# Redesigning a nanobody against a heavy metal transport detoxification protein

The target was a heavy metal transport detoxification protein from Cyanobacteriota.

Target sequence: MAIQLKVPSIVCDGCADTITKAITELDSGAKVKVNVETKEVSTETSASESAVREAITAKGHTVE

Starting nanobody, numbered sequentially along the chain: QVQLQESGGGLVQAGGSLRLSCTYSGQTSSIYAVGWFRQAPGKERETVATIYFFNGRTQYADAVKGRFTISRDNAKDTVYLEMNSLKPEDTAVYYCASDSFYSYYGEYDNWGQGTQVTVSS

Structure prediction before any mutation:
């Protein structure tokens, strides 16, 4: 399942690490791309989009 | 690490067509996107087209929309750039490059050596 989300609160590598970890904790087999410049998060995961959104927002990030 | 090799460049008349190939190898499961780039003498390198492996989406520079098509053949580990209605302005060295899931700044970290495309009037 391919999910792409805009996360405007991303500002640095630390944000990218936090978001990547949140998604891989949810699904250890997930592949995660975070683009700090465009604020986009892309993932191949078995998790639902709603679960991915919740994992990101639980870390204090805003998802559009 | 991912290795990339371009082929298919050459000399073609204006209005003609050419297909470039980018064969990728190595840790190919880490590829997030493959892009085609070009650089003419004395100009900055520019993005031409991108294909995102995770969802199959493509993007094109305005100058090539409707004339160029990027595609992927997963069975052959190859990304193509089909170039139609070529113009002298398309003359450049064309590079393919990959962006990986491990990079955060949209940085293409693996590059081919380039292939020359020359469009004569």
């Amino acid at each position: 399942m391919a999910i792409q989300l805009k996360v405007p609160s991303i500002v640095c590598d630390g944000c990218a690490d936090t978001i990547t970890k949140a998604i891989t904790e949810l699904d250890s087999g997930a592949k995660v791309k975070v683009n700090v410049e465009t604020k986009e998060v892309s993932t191949e995961t078995s998790a639902s989009e709603s679960a991915v959104r919740e994992a990101i927002t639980a870390k204090g990030h805003t998802v559009e | 690490q991912v290795q990339l090799q371009e082929s298919g460049g050459g000399l073609v008349q204006a209005g003609g067509s050419l297909r470039l190939s980018c064969t990728y190898s190595g840790q190919t499961s880490s590829i997030y996107a493959v892009g085609w780039f070009r650089q003419a003498p004395g100009k900055e390198r520019e993005t031409v087209a991108t294909i995102y492996f995770f969802n199959g989406r493509t993007q094109y520079a305005d100058a090539v929309k409707g004339r160029f098509t990027i595609s992927r053949d997963n069975a052959k580990d190859t990304v193509y750039l089909e170039m139609n209605s070529l113009k002298p302005e398309d003359t450049a060295v064309y590079y393919c490059a990959s962006d990986s899931f491990y990079s955060y700044y949209g940085e293409y970290d693996n590059w081919g050596q380039g292939t020359q495309v020359t469009v004569s009037s």

All structures and binding outcomes here were computed, and none was tested by experiment.

## 1. F54E, D99S and Y104R

The first variant combined F54E, D99S and Y104R, and its predicted hold on the target was looser than that of the starting design.

Originally, the binder's F54 in CDR2 lay against target strand residues A2, Q4, S42 and E44. In CDR3, D99 formed a salt bridge with target K33, while Y104 rested against target D13, A16, D17, V34 and V36. The variant could not be placed reliably, leaving the cost of each replacement unknown. The starting design remained the incumbent, the best design so far.

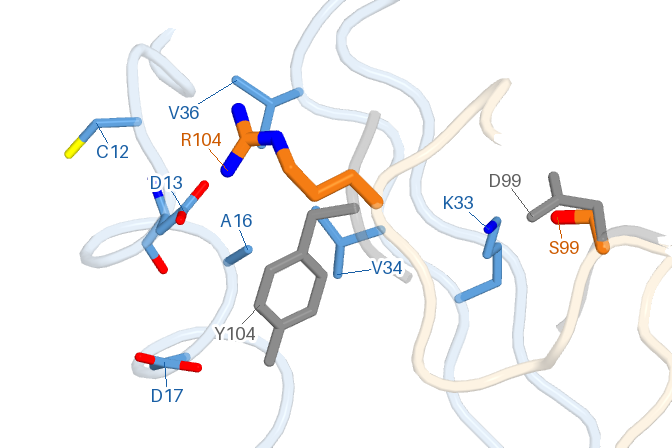
Y104R and D99S laid onto the earlier pose near target D13, D17 and K33, with old side chains gray, new ones orange and target residues blue. The close-ups each come from a single predicted structure, whose polar contacts are dashed; some don't hold up in repeat predictions, and the text doesn't count them.

## 2. F101Y

Under F101Y, the interface was predicted to become weaker than the incumbent's.

The binder's F101 had leaned against the target strand at K31, V32 and K33. Tyrosine keeps that ring and adds only a hydroxyl, yet the variant had no dependable binding position. The contacts did not explain why, and the replacement was dropped.

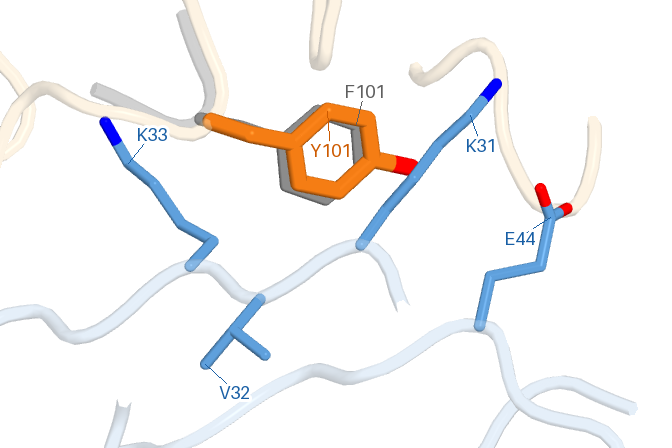
F101Y beside target K31, V32, K33 and E44.

## 3. F101L and S103R

Predicted binding after F101L and S103R was worse than that of the incumbent.

Both binder positions had met target K33, F101 through packing and S103 through hydrogen bonds. Leucine gives up the flat ring, and arginine brings a positive charge toward a lysine. Either could have hurt, but the modeled complex was too uncertain to say, and neither was kept.

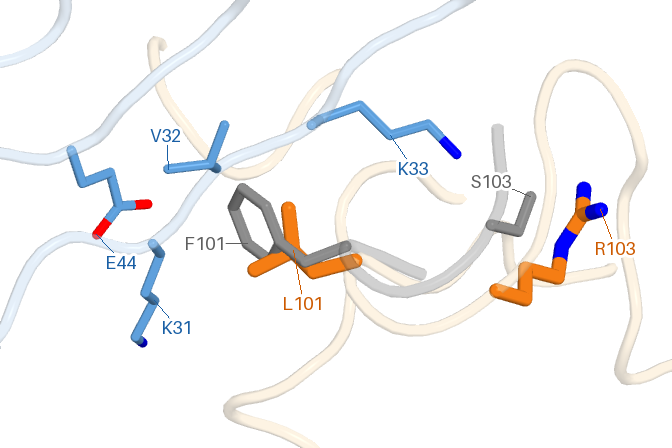
F101L and S103R laid onto the earlier pose, with target K31, V32, K33 and E44.

## 4. N55G and Y104T

There was reason to expect that N55G with Y104T made binding weaker.

The binder's N55 had only grazed target A2. Its Y104 had covered part of the target helix and hydrogen-bonded to D17 there, a reach that threonine lacks. That made Y104T the likelier cause, although the pair came together and gave no trustworthy new contacts. The incumbent stayed.

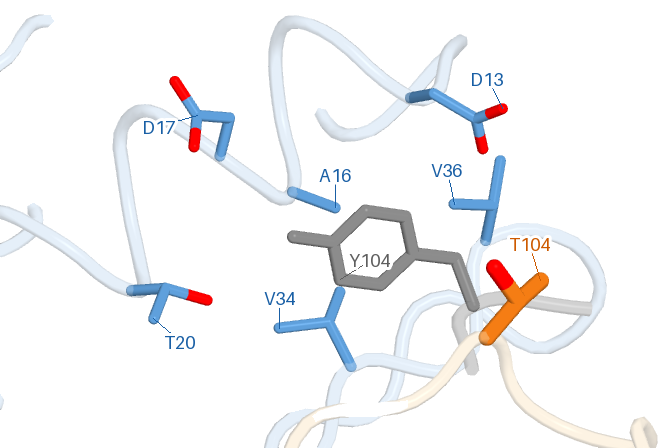
Y104T among target D13, A16, D17, T20, V34 and V36.

## 5. Y105H

In the predictions, the Y105H variant seemed to bind more strongly than the incumbent.

The binder's tyrosine had hydrogen-bonded to target D13 and rested against D13, V36 and E37. Histidine gave up the packing with D13 but kept the rest and added a hydrogen bond to target E37. Its compact ring, with two nitrogens, probably suited a site flanked by acidic side chains. This variant became the incumbent.

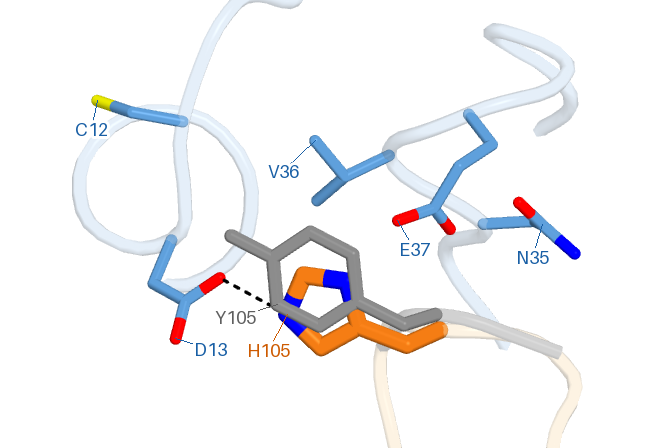
Y105H near target D13, N35, V36 and E37.

## 6. F101Y

The modeled complex suggested that F101Y, now alongside H105, left binding about unchanged.

The binder's new tyrosine still lay along target K31, V32 and K33, though it lost the contact that F101 made with target E44 in this design. The replacement had fared worse in the starting design, so its effect apparently depended on the surrounding loop. It was not adopted here.

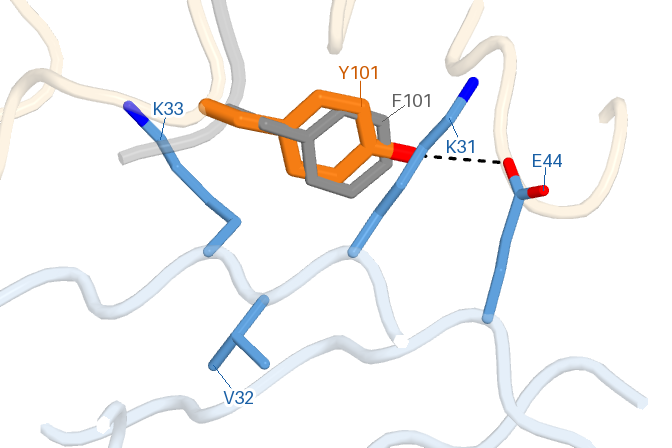
F101Y with target K31, V32, K33 and E44.

## 7. D99N

The replacement was D99N, and the predicted effect was a looser hold on the target.

Asparagine is about the size of aspartate but carries no charge, so the binder's salt bridge to target K33 became a hydrogen bond. Losing the attraction to the lysine plausibly accounted for the decline in this setting. The incumbent kept D99.

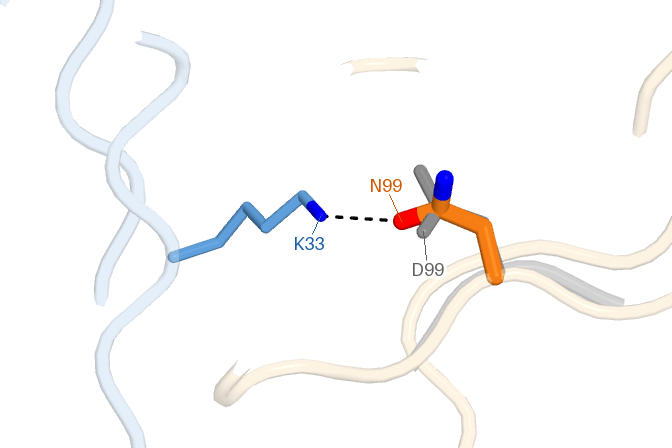
D99N next to target K33.

## 8. Y32M and S103T

With Y32M and S103T, the computed interface became far weaker.

The binder's Y32, in CDR1, had pressed against target K33 and S42 and hydrogen-bonded to S42. Its S103 had hydrogen-bonded to the same lysine. Swapping a ring for a flexible chain, or adding a methyl branch to serine, may have disturbed the fit around K33. No reliable arrangement emerged, and both replacements were discarded.

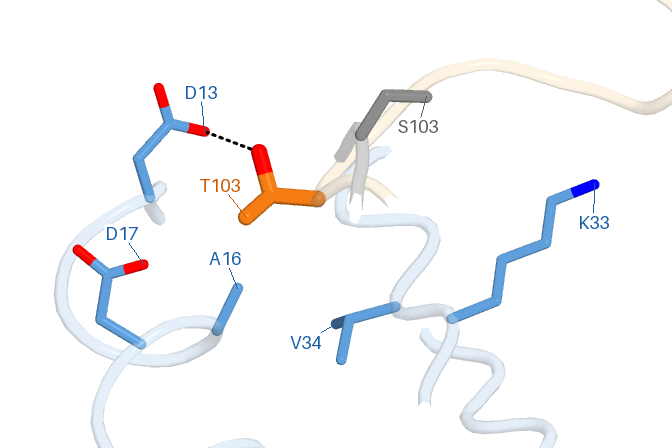
S103T near target D13, A16, D17, K33 and V34.

## 9. D99Y, S103E and G106Y

After D99Y, S103E and G106Y, predicted binding was far worse than the incumbent's.

The binder lost the aspartate that paired with target K33 and a serine that hydrogen-bonded to it. Its G106, which had just brushed target K33 and N35, acquired a large ring. Every replacement added bulk, so crowding was a reasonable guess, but the variant's position was unresolved. None was carried forward.

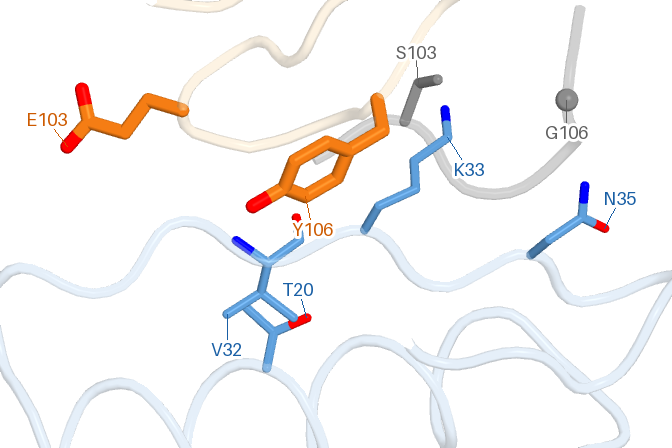
G106Y and S103E laid onto the earlier pose, with target T20, V32, K33 and N35.

## 10. F101W and H105Y

F101W together with H105Y was expected to make binding much weaker.

H105Y removed the binder histidine that had hydrogen-bonded to target D13 and E37, undoing the earlier gain. Tryptophan may also have been too large for the place F101 occupied against target K31, V32, K33 and E44. Without a credible complex that remained an inference, and the incumbent stood.

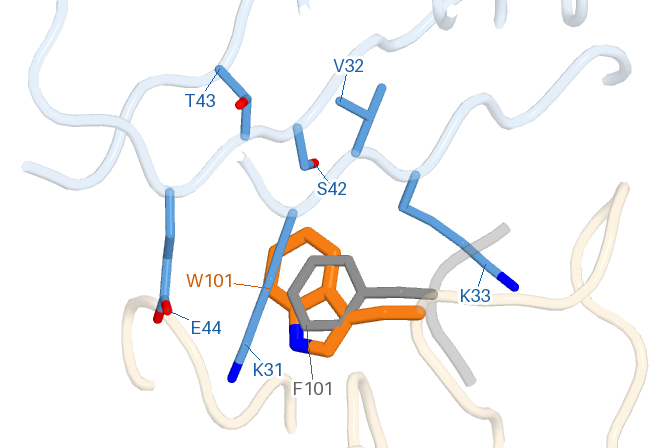
F101W near target K31, V32, K33, S42, T43 and E44.

## 11. Y32F and G106E

The variant carrying Y32F and G106E appeared, as modeled, to bind more strongly than the incumbent.

The binder's F32 kept its ring against target K33 and S42, so the lost hydrogen bond to S42 looked dispensable. Its E106 only skimmed target N35. Elsewhere, binder H105 gained a backbone hydrogen bond to target K33, and Y104 lost its packing against target V34. A small shift in CDR3 may have helped, but neither replacement could be credited alone. Both entered the new incumbent.

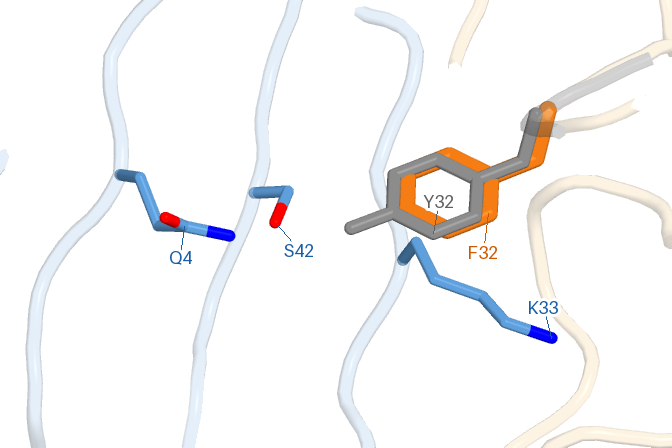
Y32F beside target Q4, K33 and S42.

## 12. D99N

Modeling suggested that D99N, applied to this new incumbent, greatly loosened binding.

Again the salt bridge to target K33 gave way to a hydrogen bond. This time binder S103 also lost a hydrogen bond to K33, and binder Y102 lost its packing against target T20 and its hydrogen bond to the backbone of target A30. A new hydrogen bond from binder E106 to target N35 apparently did not compensate. D99 may have been steadying this version of the loop, and it stayed.

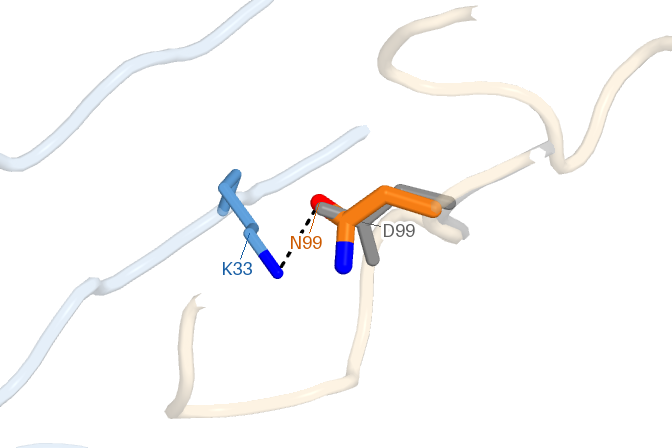
D99N and target K33.

## 13. Y104F

The change was Y104F, and the binder's predicted grip was far looser.

Only a hydroxyl was removed, but that group had let binder Y104 hydrogen-bond to target D17 while its ring lay across D13, A16 and D17 of the helix. Without it, the binder found no convincing placement. This single replacement pointed to the hydroxyl as an anchor, and the tyrosine was retained.

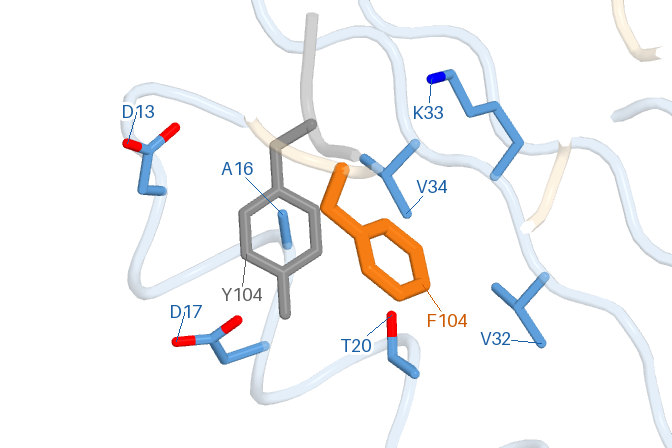
Y104F near target D13, A16, D17, T20 and V34.

## 14. S100W

Under S100W, the modeled interface became weaker.

Binder position 100 made a backbone hydrogen bond to target K33 with either residue, and the large indole found no new target contact. The contacts therefore did not explain the decline, though tryptophan might have strained the loop. Serine was kept.

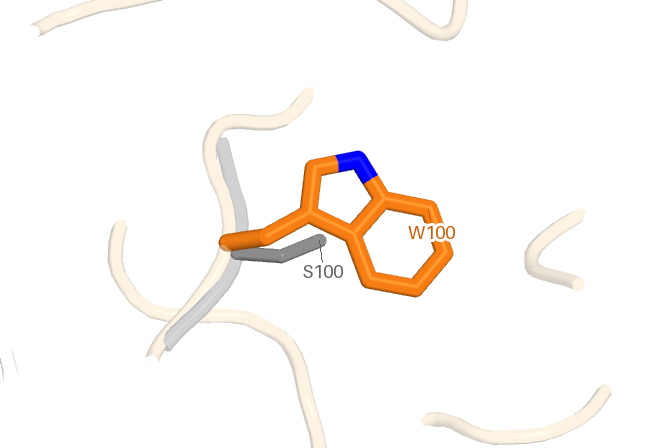
S100W, with no target residue close enough to be drawn.

## 15. F32L, R57I and F101M

Computed binding after F32L, R57I and F101M fell far below that of the incumbent.

The binder's F32 and F101 had both set aromatic rings against target K33, whereas its R57 had scarcely reached target Q4. Leucine and methionine are hydrophobic too, but offer no flat face to a lysine's long side chain. That may have mattered, although no dependable structure showed it and the replacements were not separated. All were dropped.

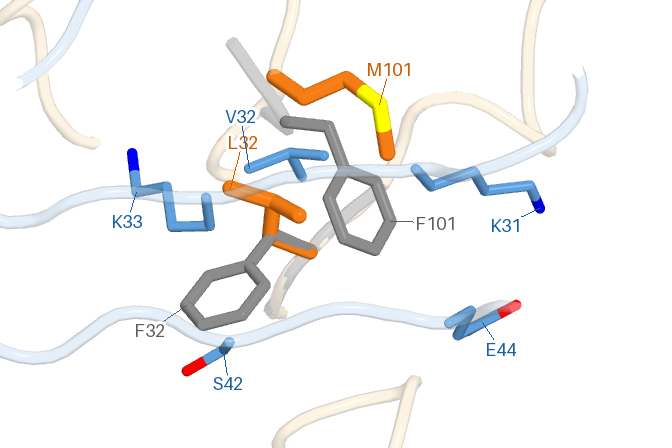
F101M and F32L laid onto the earlier pose, with target K31, V32, K33, S42 and E44.

## 16. F32I, Y102L and H105Y

There were grounds to expect much weaker binding from F32I, Y102L and H105Y.

The binder gave up its ring against target K33 and S42, its tyrosine against target T20, and the histidine that reached target D13 and E37. Y102 had also hydrogen-bonded to the target backbone at A30 and V32. With so much altered and the resulting placement uncertain, no single cause could be identified. The incumbent was unchanged.

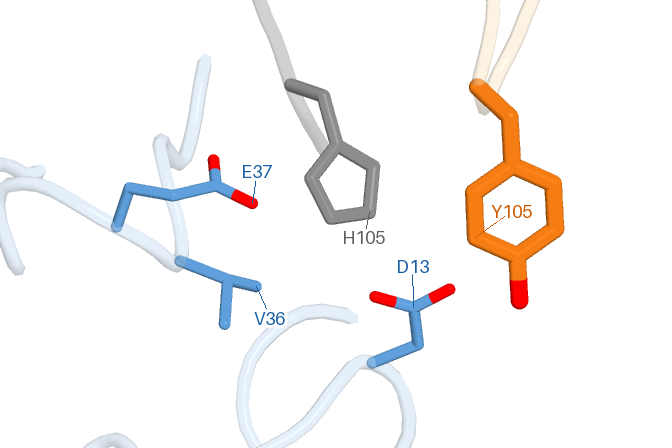
H105Y laid onto the earlier pose, near target D13, V36 and E37.

## 17. F53W and F54I

The F53W and F54I variant seemed, by prediction, to bind far less strongly than the incumbent.

The binder's F53 had lightly touched target E44, and W53 made no lasting contact. Its I54 still met target A2, S42 and E44 but exchanged Q4 for T43, while binder F101 lost its contact with E44. A broad ring may cover these strands better than a branched side chain, though such modest changes only partly explained so large a drop. Neither replacement was kept.

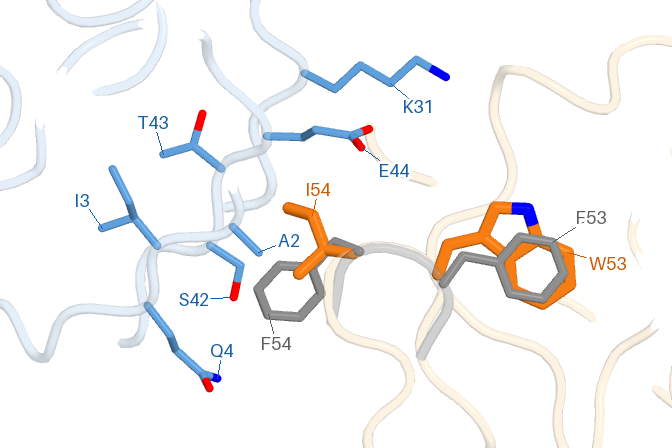
F54I and F53W near target A2, Q4, S42, T43 and E44.

## 18. D99N, F101Y and E106S

The modeled complex indicated that D99N, F101Y and E106S together tightened binding relative to the incumbent.

Where binder E106 had hardly met the target, S106 hydrogen-bonded to target N35 and made a backbone hydrogen bond to target E37. Binder N99 held target K33 by a hydrogen bond in place of the salt bridge, and Y101 lay along target K31, V32 and K33 without reaching E44. Binder Y102 lost its contacts with target T20, A30 and V32.

Alone, D99N had hurt and F101Y had never helped, so the serine's new bonds were a tempting explanation. E106S was never tried by itself, however, and the gain belonged to the combination, which became the incumbent.

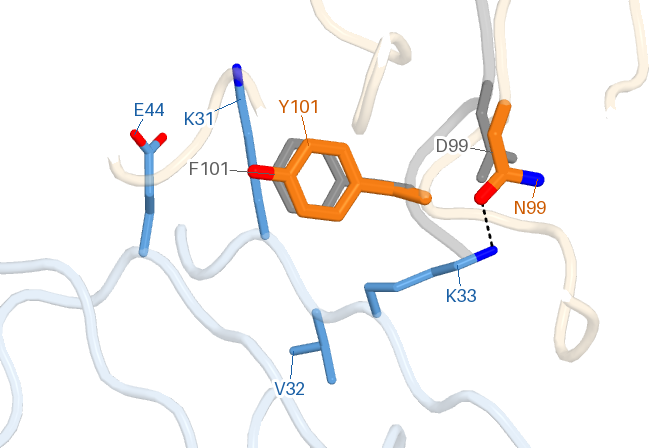
F101Y and D99N beside target K31, V32, K33 and E44.

## 19. H105Y and Y108F

The replacements were H105Y and Y108F, and the predicted hold was neither tighter nor looser.

At binder position 105, tyrosine kept the hydrogen bonds to target D13 and K33, added packing against D13 and lost the hydrogen bond to target E37. Binder S106 gained a hydrogen bond to E37, perhaps making up the difference, and Y104 regained contact with target V34. Binder position 108 had no persistent target contact either way. The incumbent remained.

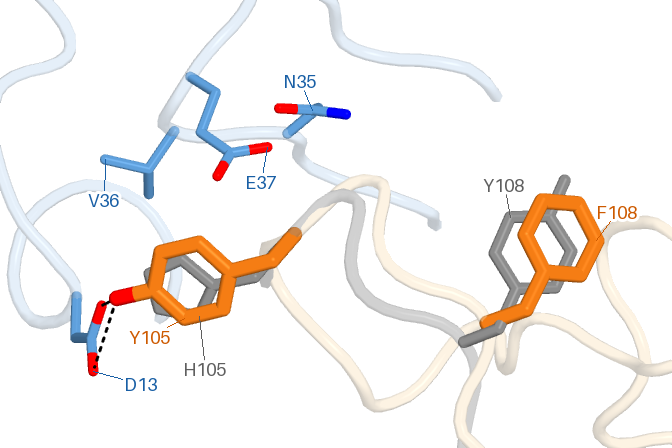
H105Y and Y108F with target D13, N35, V36 and E37.

## The final design

The best design was variant 18, which differed from the start by Y32F, D99N, F101Y, Y105H and G106S. It was predicted to bind far better than the starting nanobody, and its interface was modeled with confidence.

Final sequence: QVQLQESGGGLVQAGGSLRLSCTYSGQTSSIFAVGWFRQAPGKERETVATIYFFNGRTQYADAVKGRFTISRDNAKDTVYLEMNSLKPEDTAVYYCASNSYYSYHSEYDNWGQGTQVTVSS

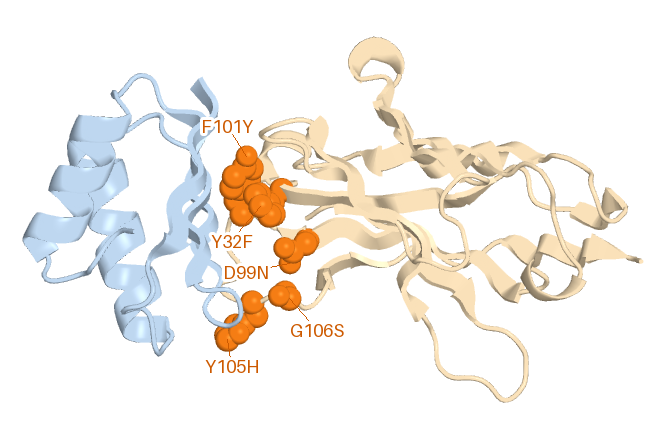
The final complex, with the target pale blue, the binder pale orange and the side chains that differ from the start as orange spheres.

## What this target wants from a binder

The predictions favored a binder that surrounded target K33, with aromatic rings at binder positions 32 and 101 and hydrogen bonds from small residues at 100 and 103. Phenylalanine or tyrosine could serve at either ring position, depending on the rest of the sequence. Binder position 99 supplied a polar partner for the lysine. Aspartate was preferred in single replacements, and asparagine succeeded only alongside Y101 and S106.

Toward the target's acidic helix and nearby loop, the predictions favored tyrosine at binder position 104, with its hydroxyl reaching target D17. Histidine at 105 bridged target D13 and E37, although tyrosine did about as well in a variant carrying S106 and F108. The best design also used serine at 106 to engage target N35 and E37, and kept F54 against the target strands.

The predictions argued against removing the Y104 hydroxyl or placing tryptophan at 100. Less directly, because these replacements came in combinations, they disfavored nonaromatic residues at 32, 54 and 101, tryptophan at 101, and larger side chains at 103.